# Shaping a minibinder for a GNAT acetyltransferase

How does a small protein grip a surface that mixes greasy side chains, charged groups and exposed backbone? It must cover the nonpolar parts while replacing the hydrogen bonds that polar groups lose when water leaves. That is the problem posed by this site on a GNAT family acetyltransferase from an unclassified Geomicrobium.

Target sequence: MIIPRSDIADAEIQQFFETYWGSSKMIVSSGEYDCTMLDGYAYIDDDEQIRGLITYTLRGPACEIISLDALDEGIGIGTRLVERVERRAVDDHCEHVRVITTNDNTHALLFYQKKGFRFHRIVTGAVDDARKRKPTIPLIASNGIPIQDEIILRKGVDTNPGVR

Starting binder, 85 residues: MKKELEEVRVDSAEELREALKEFPPSPSLDFARELAEKWMEEASEGAYLEAEVDPFGNYGRGGIVLIVSLFEGEELKNSVAADLR

The predicted pose of the binder on its target:
Amino acid sequence: MIIPRSDIADAEIQQFFETYWGSSKMIVSSGEYDCTMLDGYAYIDDDEQIRGLITYTLRGPACEIISLDALDEGIGIGTRLVERVERRAVDDHCEHVRVITTNDNTHALLFYQKKGFRFHRIVTGAVDDARKRKPTIPLIASNGIPIQDEIILRKGVDTNPGVR
Amino acid sequence: MKKELEEVRVDSAEELREALKEFPPSPSLDFARELAEKWMEEASEGAYLEAEVDPFGNYGRGGIVLIVSLFEGEELKNSVAADLR
Repeated sequence: MIIPRSDIADAEIQQFFETYWGSSKMIVSSGEYDCTMLDGYAYIDDDEQIRGLITYTLRGPACEIISLDALDEGIGIGTRLVERVERRAVDDHCEHVRVITTNDNTHALLFYQKKGFRFHRIVTGAVDDARKRKPTIPLIASNGIPIQDEIILRKGVDTNPGVR
Repeated sequence: MKKELEEVRVDSAEELREALKEFPPSPSLDFARELAEKWMEEASEGAYLEAEVDPFGNYGRGGIVLIVSLFEGEELKNSVAADLR
């Protein structure tokens, strides 16, 4: 089942990020975030374990997804979490949901496009620029693709009332 | 729980293979190792590799990554990520 992140103790969320990300901090071109401080939703299994987590922030007309984890592939956890954020974006009167990924992240590109996200902007060389500030950002991804560009995807939100 | 590995300098492909034994085998690790070995074959004398587990998420990529970096002196010449999850 999916519950708001706010219904989960801060320590449990922090442990999730430490376990699966190594840290609660996320650095992207739109900002630096402590993901434990962000709004979100969690997918909880029958053993009350977090099997998925999405975090987001509101930026003017946009709801920006900052992190998404689905620990069990093929059972729709990621889809359900994104749909829940889309509903929240409607309730908060956002114009769209957006996400930033990189040119090498073919898994994210496939996933979000299947969910109706479209390319909004490609910032050529944005990762190369970010590497000037954080030289530890790797040059080559594990799939052999040089990590160089930001891709901003977004999906307009339905302004009709949704089912709760 | 501490999941970070301090930077480990290695001066050869053999030392890299030894350092990587701590991690479960995977195609991602194999790719990173093979690429780093190619770098060392072409590098100038005195080049070295560093291997580090990077605990920070970047650009929405999940999980903990191993970063293998090629240095010549103080200059970072190349680097590759391997996913540890």

All structures and effects here come from computational modelling, and none has been confirmed by experiment. Each mutant is built from the working design, the best so far, and replaces it only if favored. Residues belong to the binder unless identified as the target's.

## The central loop and nearby strands

What follows from Asn58Asp, Tyr59Ile and Ile64Val? In the central loop, Asn58 grazes target Ile27 and Ile137, while Tyr59 lies against target Val28, Thr102, Val127 and Ala130 and hydrogen-bonds to Glu150. Strand residue Ile64 rests on target Gly22.

Prediction: The changes are expected to hurt, and the model cannot place the binder reliably. Isoleucine lacks tyrosine's reach and hydroxyl, which may contribute.

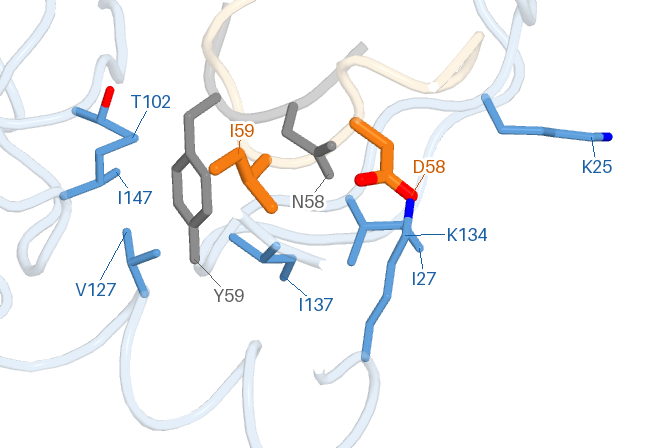
Tyr59Ile and Asn58Asp near target Ile27, Thr102 and Ile137, with old side chains gray, new ones orange and target residues blue. Here and below, any dashes link polar atoms that lie close in one sampled model; some don't hold up in repeat predictions, and the text doesn't count them.

How about Gly62Glu, Ile64Ala and Leu76Lys? Loop residue Gly62 brushes target Trp21, Ile64 meets target Gly22, and strand residue Leu76 skims target Pro135.

Prediction: The calculation disfavors this mutant and finds no dependable binding mode. Glutamate may be too large or too charged for the space beside the tryptophan.

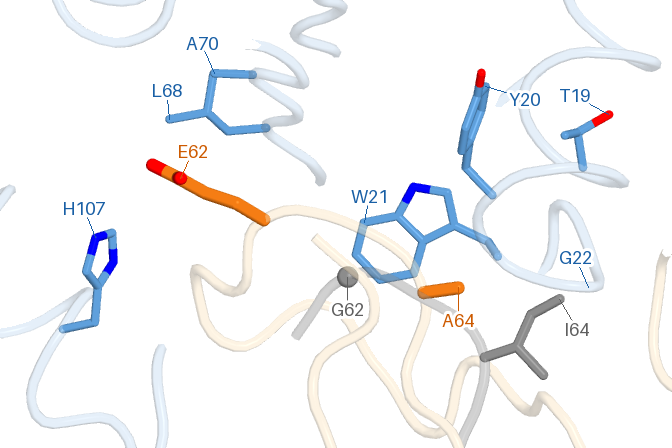
Ile64Ala and Gly62Glu near target Tyr20, Trp21 and Gly22.

What do Gly57Ala, Tyr59Pro and Asn78Leu do? Gly57 lies lightly along target Trp21 and Lys25 to Ile27, Tyr59 fills its largely nonpolar patch, and strand residue Asn78 grazes target Leu139 and Ile140.

Prediction: They are predicted to be very damaging, leaving the complex uncertain. Proline removes both the aromatic ring and a backbone NH, and alanine may crowd a close approach.

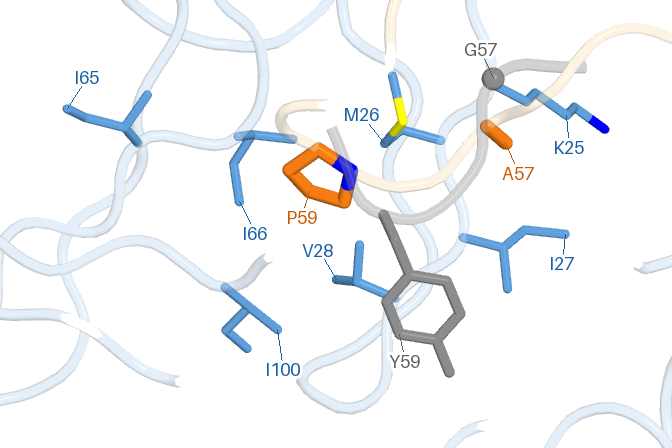
Tyr59Pro and Gly57Ala, laid onto the earlier pose, near target Lys25, Ile27 and Val28.

## The helix and the last strand

Where do Leu35Gln, Leu76Arg and Ser79Asn lead? Helical Leu35 leans on target Ile140, Leu76 skims target Pro135, and Ser79 hydrogen-bonds along the backbone of target Leu139 and Ile140.

Prediction: Much weaker binding is expected, with no clear placement. Glutamine is probably a poor partner for isoleucine, and asparagine may not reproduce serine's short hydrogen bond.

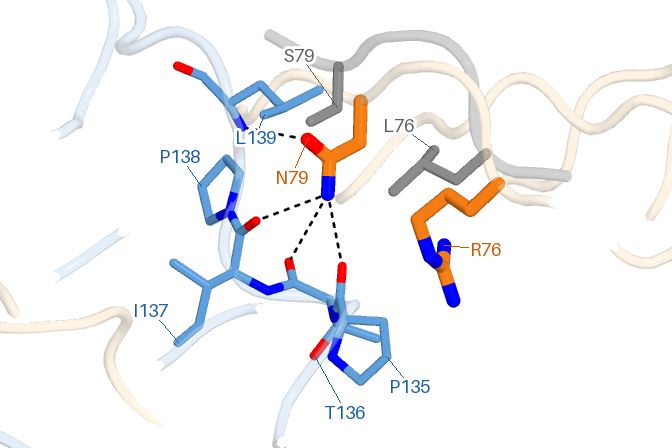
Ser79Asn and Leu76Arg near target Pro135, Pro138 and Leu139.

## Around the central loop

What happens with Asn58Tyr, Gly62Ala and Val65Ile? Asn58 only grazes target Ile27 and Ile137, Gly62 brushes target Trp21, and strand residue Val65 has no lasting contact.

Prediction: The mutant is predicted to bind more tightly and becomes the working design. Tyr58 covers target Ile137 and Pro138, Ala62 meets target Trp21 and Asp69, and Ile65 stays out of contact. Gly57 gains a backbone hydrogen bond to target Ile27, although bonds to target Glu150 and Ser142 disappear. Extra nonpolar burial plausibly outweighs those losses.

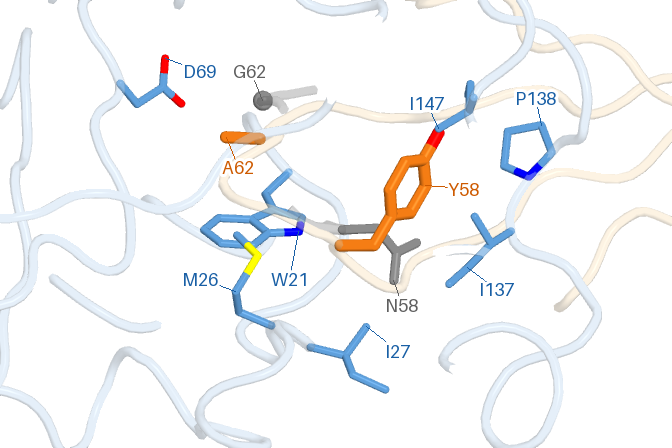
Asn58Tyr and Gly62Ala near target Trp21, Asp69, Ile137 and Pro138.

How do Phe56Leu and Gly63Glu fare? Both are loop positions: Phe56 lies against target Lys25, Ile27 and Lys134, and Gly63 now only skims target Tyr20 and Trp21.

Prediction: The pair is predicted to be advantageous and is carried forward. Leu56 touches target Pro138 and hydrogen-bonds through its backbone to target Trp21, while Glu63 remains peripheral. Asp83 regains target Ser142, though several other hydrogen bonds go. The smaller residue at 56 may let the loop settle differently.

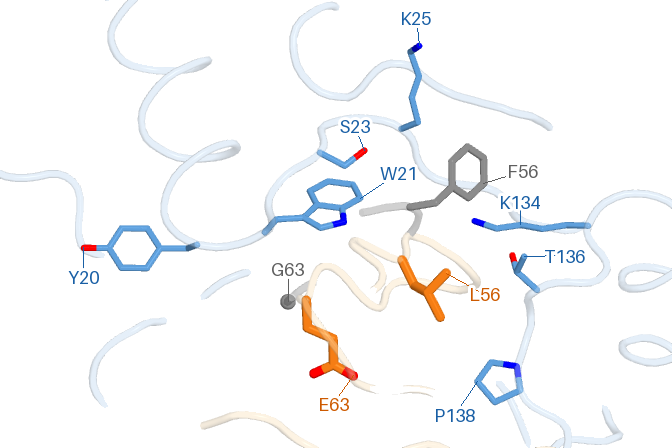
Phe56Leu and Gly63Glu near target Tyr20, Trp21, Lys134 and Pro138.

What comes of Glu4Lys, Asp54Gln and Leu70Val? Asp54, on the strand entering the loop, grazes target Thr136. Glu4 and Leu70 make no steady contact.

Prediction: The calculation disfavors the trio. The new side chains add no contacts, and Leu56 loses its bond to target Trp21, suggesting an indirect effect on the loop.

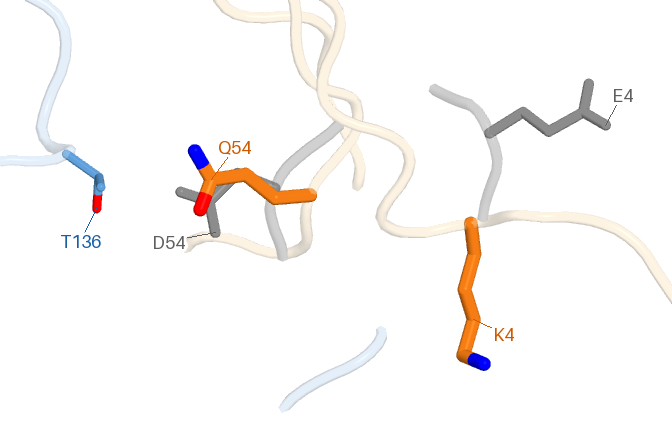
Asp54Gln and Glu4Lys, with target Thr136.

What about Phe31Asp, Leu35His and Ala62Val? On the helix, Phe31 covers target Gly144 and Leu35 now grazes target Ile140. Ala62 sits against target Trp21.

Prediction: These are expected to hurt badly, and no reliable complex emerges. Polar groups on the helix may spoil its packing, or branched valine may crowd the tryptophan.

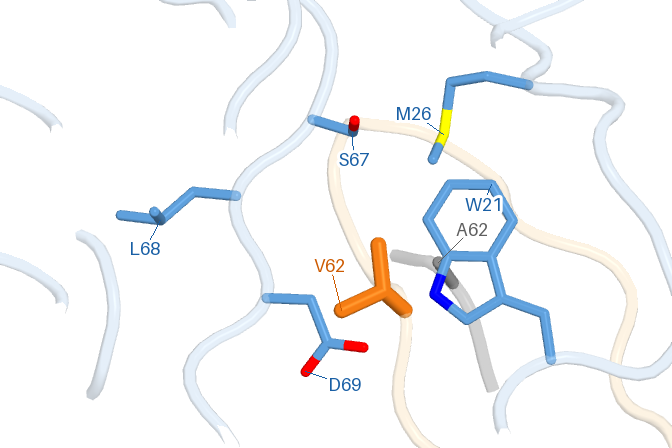
Ala62Val near target Trp21, Met26 and Asp69.

And Glu4Lys with Asp54Gln alone? As before, Glu4 has no steady partner and Asp54 lightly touches target Thr136.

Prediction: Weaker binding is predicted, so the earlier loss does not require Leu70Val. Gln54 leaves the target, and the loop loses backbone bonds to target Trp21 and Ile27. Aspartate may help position the loop, though the charge reversal at 4 could also matter.

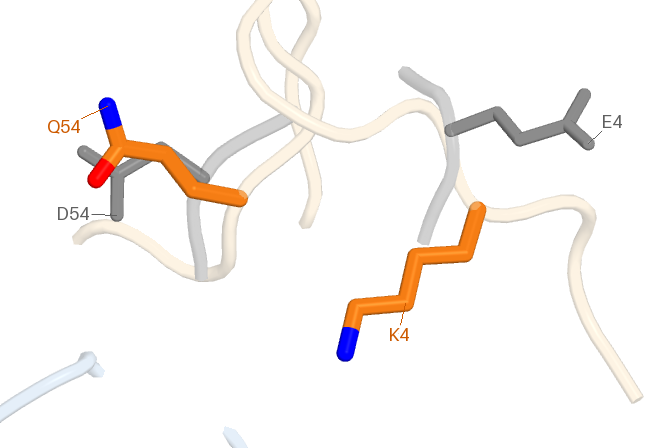
Asp54Gln and Glu4Lys, with the old binder laid onto the new pose and no target residue close enough to draw.

## Both sides of the interface

What is the effect of Tyr59Phe, Ala81Ser and Asp83Gln? Tyr59 bonds to the backbone of target Ile27 and contacts Val28, Ile100 to Thr102 and Glu150. Strand residue Ala81 touches target Pro138 and Ala141 and pairs with Ile140. Near the chain end, Asp83 hydrogen-bonds to target Ser142.

Prediction: The calculation strongly disfavors this mutant. Phe59 still fills the patch and Ser81 keeps the backbone pairing, but Gln83 loses its partner, as do Leu56 at target Pro138 and Ile64 at target Gly22. These losses may contribute, yet hardly explain so large a drop.

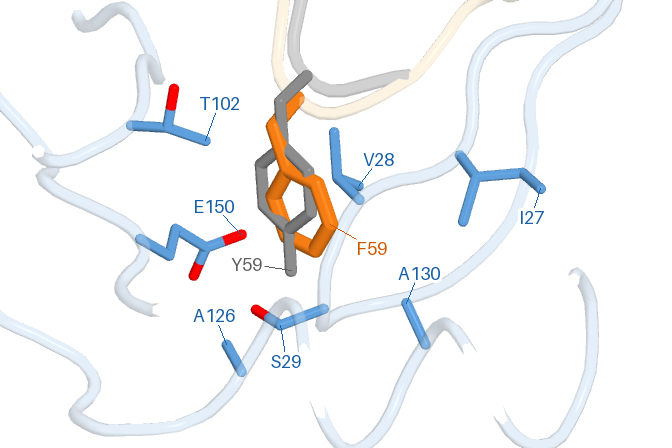
Tyr59Phe near target Val28, Thr102, Ala130 and Glu150.

What if Asp54Gln joins two reversions, Leu56Phe and Tyr58Asn? Asp54 grazes target Thr136, Leu56 engages target Trp21 and Pro138, and Tyr58 covers target Ile137 and Pro138.

Prediction: The mutant is predicted to bind much more weakly. Phe56 takes over contact with target Ile137 and Pro138, and Asn58 hydrogen-bonds to target Ile27 and Lys134. However, Gly57 and Tyr59 both lose their backbone bonds to target Ile27, a pairing that the new contacts apparently cannot replace.

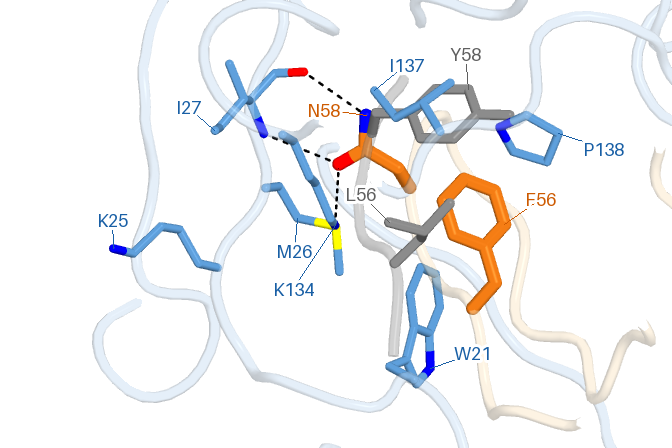
Tyr58Asn and Leu56Phe near target Ile27, Lys134, Ile137 and Pro138.

How do Phe31Ile, Leu35Ala and Tyr58Asn play out? The helix residues reach target Gly144 and Ile140, respectively, and Tyr58 rests on target Ile137 and Pro138.

Prediction: They are predicted to be highly damaging, and the binder's position becomes uncertain. All three side chains shrink, probably thinning the packing in two regions at once.

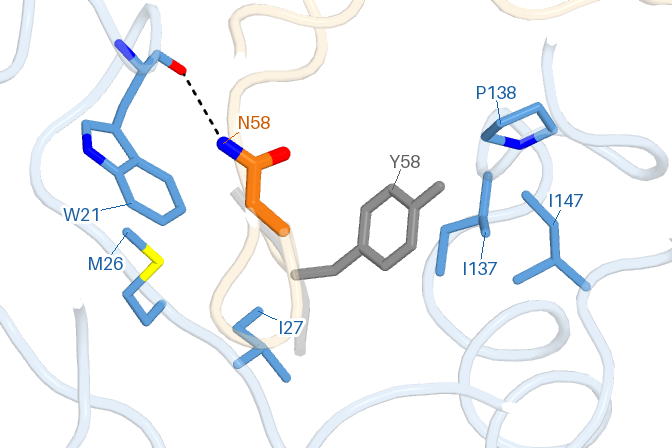
Tyr58Asn near target Ile27, Ile137 and Pro138.

What results from Phe31Ala, Leu56Lys and Ser79Thr? Phe31 covers target Gly144, Leu56 engages target Trp21 and Pro138, and Ser79 bonds to the backbone of target Leu139 and Ile140.

Prediction: Far weaker binding is expected, without a trustworthy structure. The missing ring, a positive charge near target Lys134 or an added methyl at 79 could each be responsible.

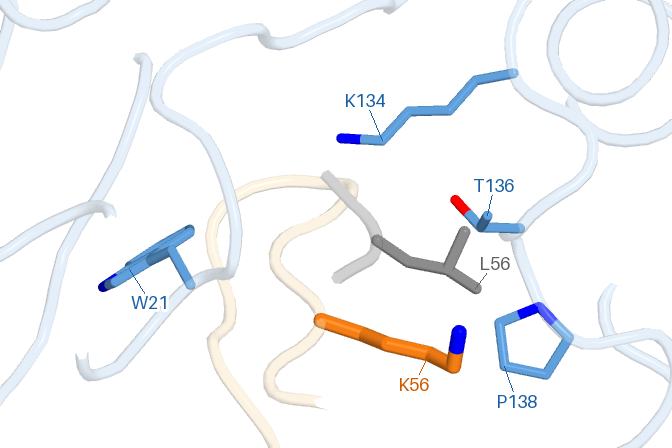
Leu56Lys near target Trp21, Lys134 and Pro138.

## The loop and the chain end

What do Pro55Arg, Leu56Ala and Glu63Asp bring? Pro55, at the end of a strand, rests on target Gly22. Leu56 engages target Trp21 and Pro138, and Glu63 skims target Tyr20 and Trp21.

Prediction: The changes are expected to help, giving a new working design. Arg55 lies along target Gly22 and Ser23, hydrogen-bonding to the Gly22 backbone and, through its own backbone, to target Lys134. Ala56 gives up target Pro138 but keeps the Trp21 bond, and Asp63 stays peripheral. Arginine's reach and hydrogen-bond donors are a likely, though unisolated, source of the gain.

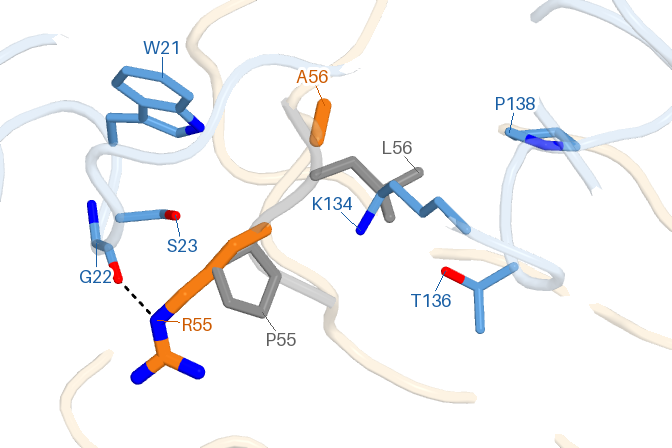
Pro55Arg and Leu56Ala near target Trp21, Gly22, Ser23 and Lys134.

How does the binder respond to Arg61Leu and Asp83Gly? Loop residue Arg61 forms a salt bridge with target Asp104 and touches Asn105, while Asp83 hydrogen-bonds to target Ser142.

Prediction: The pair is strongly disfavored by the calculation, which yields no convincing complex. Neither new side chain can make those polar interactions, so two anchors are probably lost together.

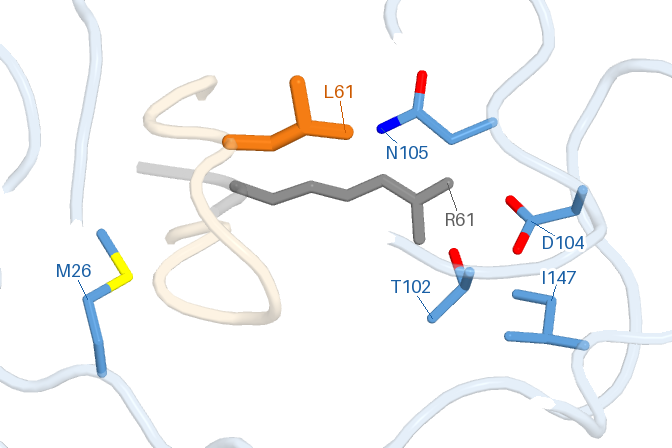
Arg61Leu near target Thr102, Asp104 and Asn105.

What happens with Ala62Gly, Asp63Asn and Ala82Leu? Ala62 sits on target Trp21, Asp63 skims target Tyr20 and Trp21, and strand residue Ala82 grazes target Ser142.

Prediction: The mutant is predicted to bind more weakly. Gly62 makes only glancing contact, Asn63 none that lasts, and Leu82 reaches target Ile140. The binder shifts, gaining contacts around target Ser142 but breaking the hydrogen bonds from Asp54 to target Thr136 and Arg55 to target Gly22. The new packing seems to come at the loop's expense.

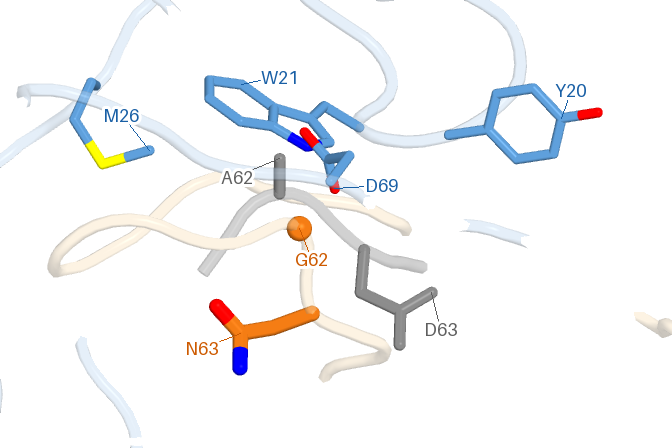
Ala62Gly and Asp63Asn near target Tyr20, Trp21 and Asp69.

What about Gly57Ala, Tyr58Ala and Ala82Lys? Gly57 pairs with the backbone of target Ile27, Tyr58 covers target Lys134, Ile137 and Pro138, and Ala82 grazes target Ser142.

Prediction: These are expected to hurt severely, and the model settles on no reliable arrangement. A methyl at 57 may obstruct the pairing, while alanine at 58 cannot match tyrosine's coverage.

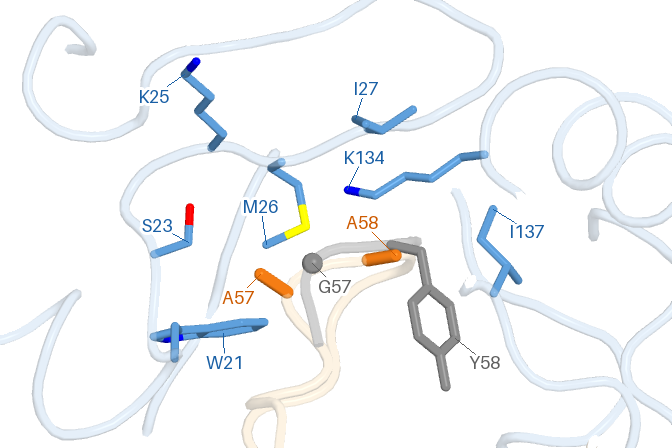
Gly57Ala and Tyr58Ala near target Ile27, Lys134 and Ile137.

## What this target wants

The best design overall carries Pro55Arg, Phe56Ala, Asn58Tyr, Gly62Ala, Gly63Asp and Val65Ile. It is predicted to bind much more tightly than the starting binder, with a confidently modelled interface.

Final binder: MKKELEEVRVDSAEELREALKEFPPSPSLDFARELAEKWMEEASEGAYLEAEVDRAGYYGRADIILIVSLFEGEELKNSVAADLR

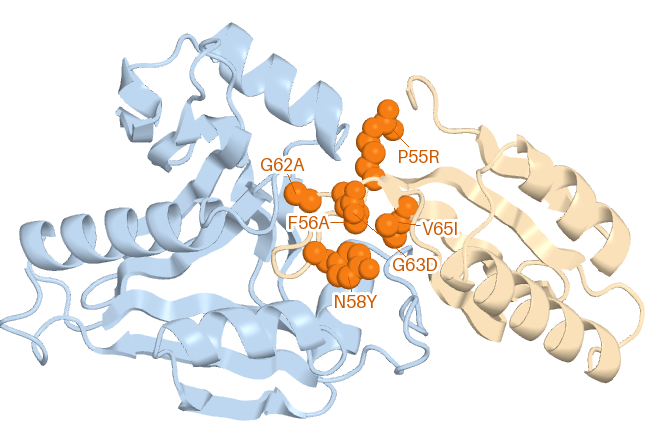
The whole final complex, with the target pale blue, the binder pale orange and side chains that differ from the start as orange spheres.

Because the changes come in groups, preferences at single positions are inferences. The predictions favor a loop whose backbone pairs with target Ile27 through Gly57 and Tyr59. They favor tyrosine at 58 over target Ile137 and Pro138, and at 59 against target Val28, Thr102 and Val127. Alanine suits 56 and 62, both beside target Trp21.

Around this center, they favor Arg55 at target Gly22, Arg61 at target Asp104, Asp54 at target Thr136 and Asp83 at target Ser142. Ser79 and Ala81 bond to the target's Leu139 and Ile140 backbone, with nonpolar support from Phe31 and Leu35.

The calculations argue against mutants that enlarge 57 or 79, go beyond alanine at 62, shrink the tyrosines, make 31 and 35 smaller or polar, or remove the charges at 54, 61 and 83.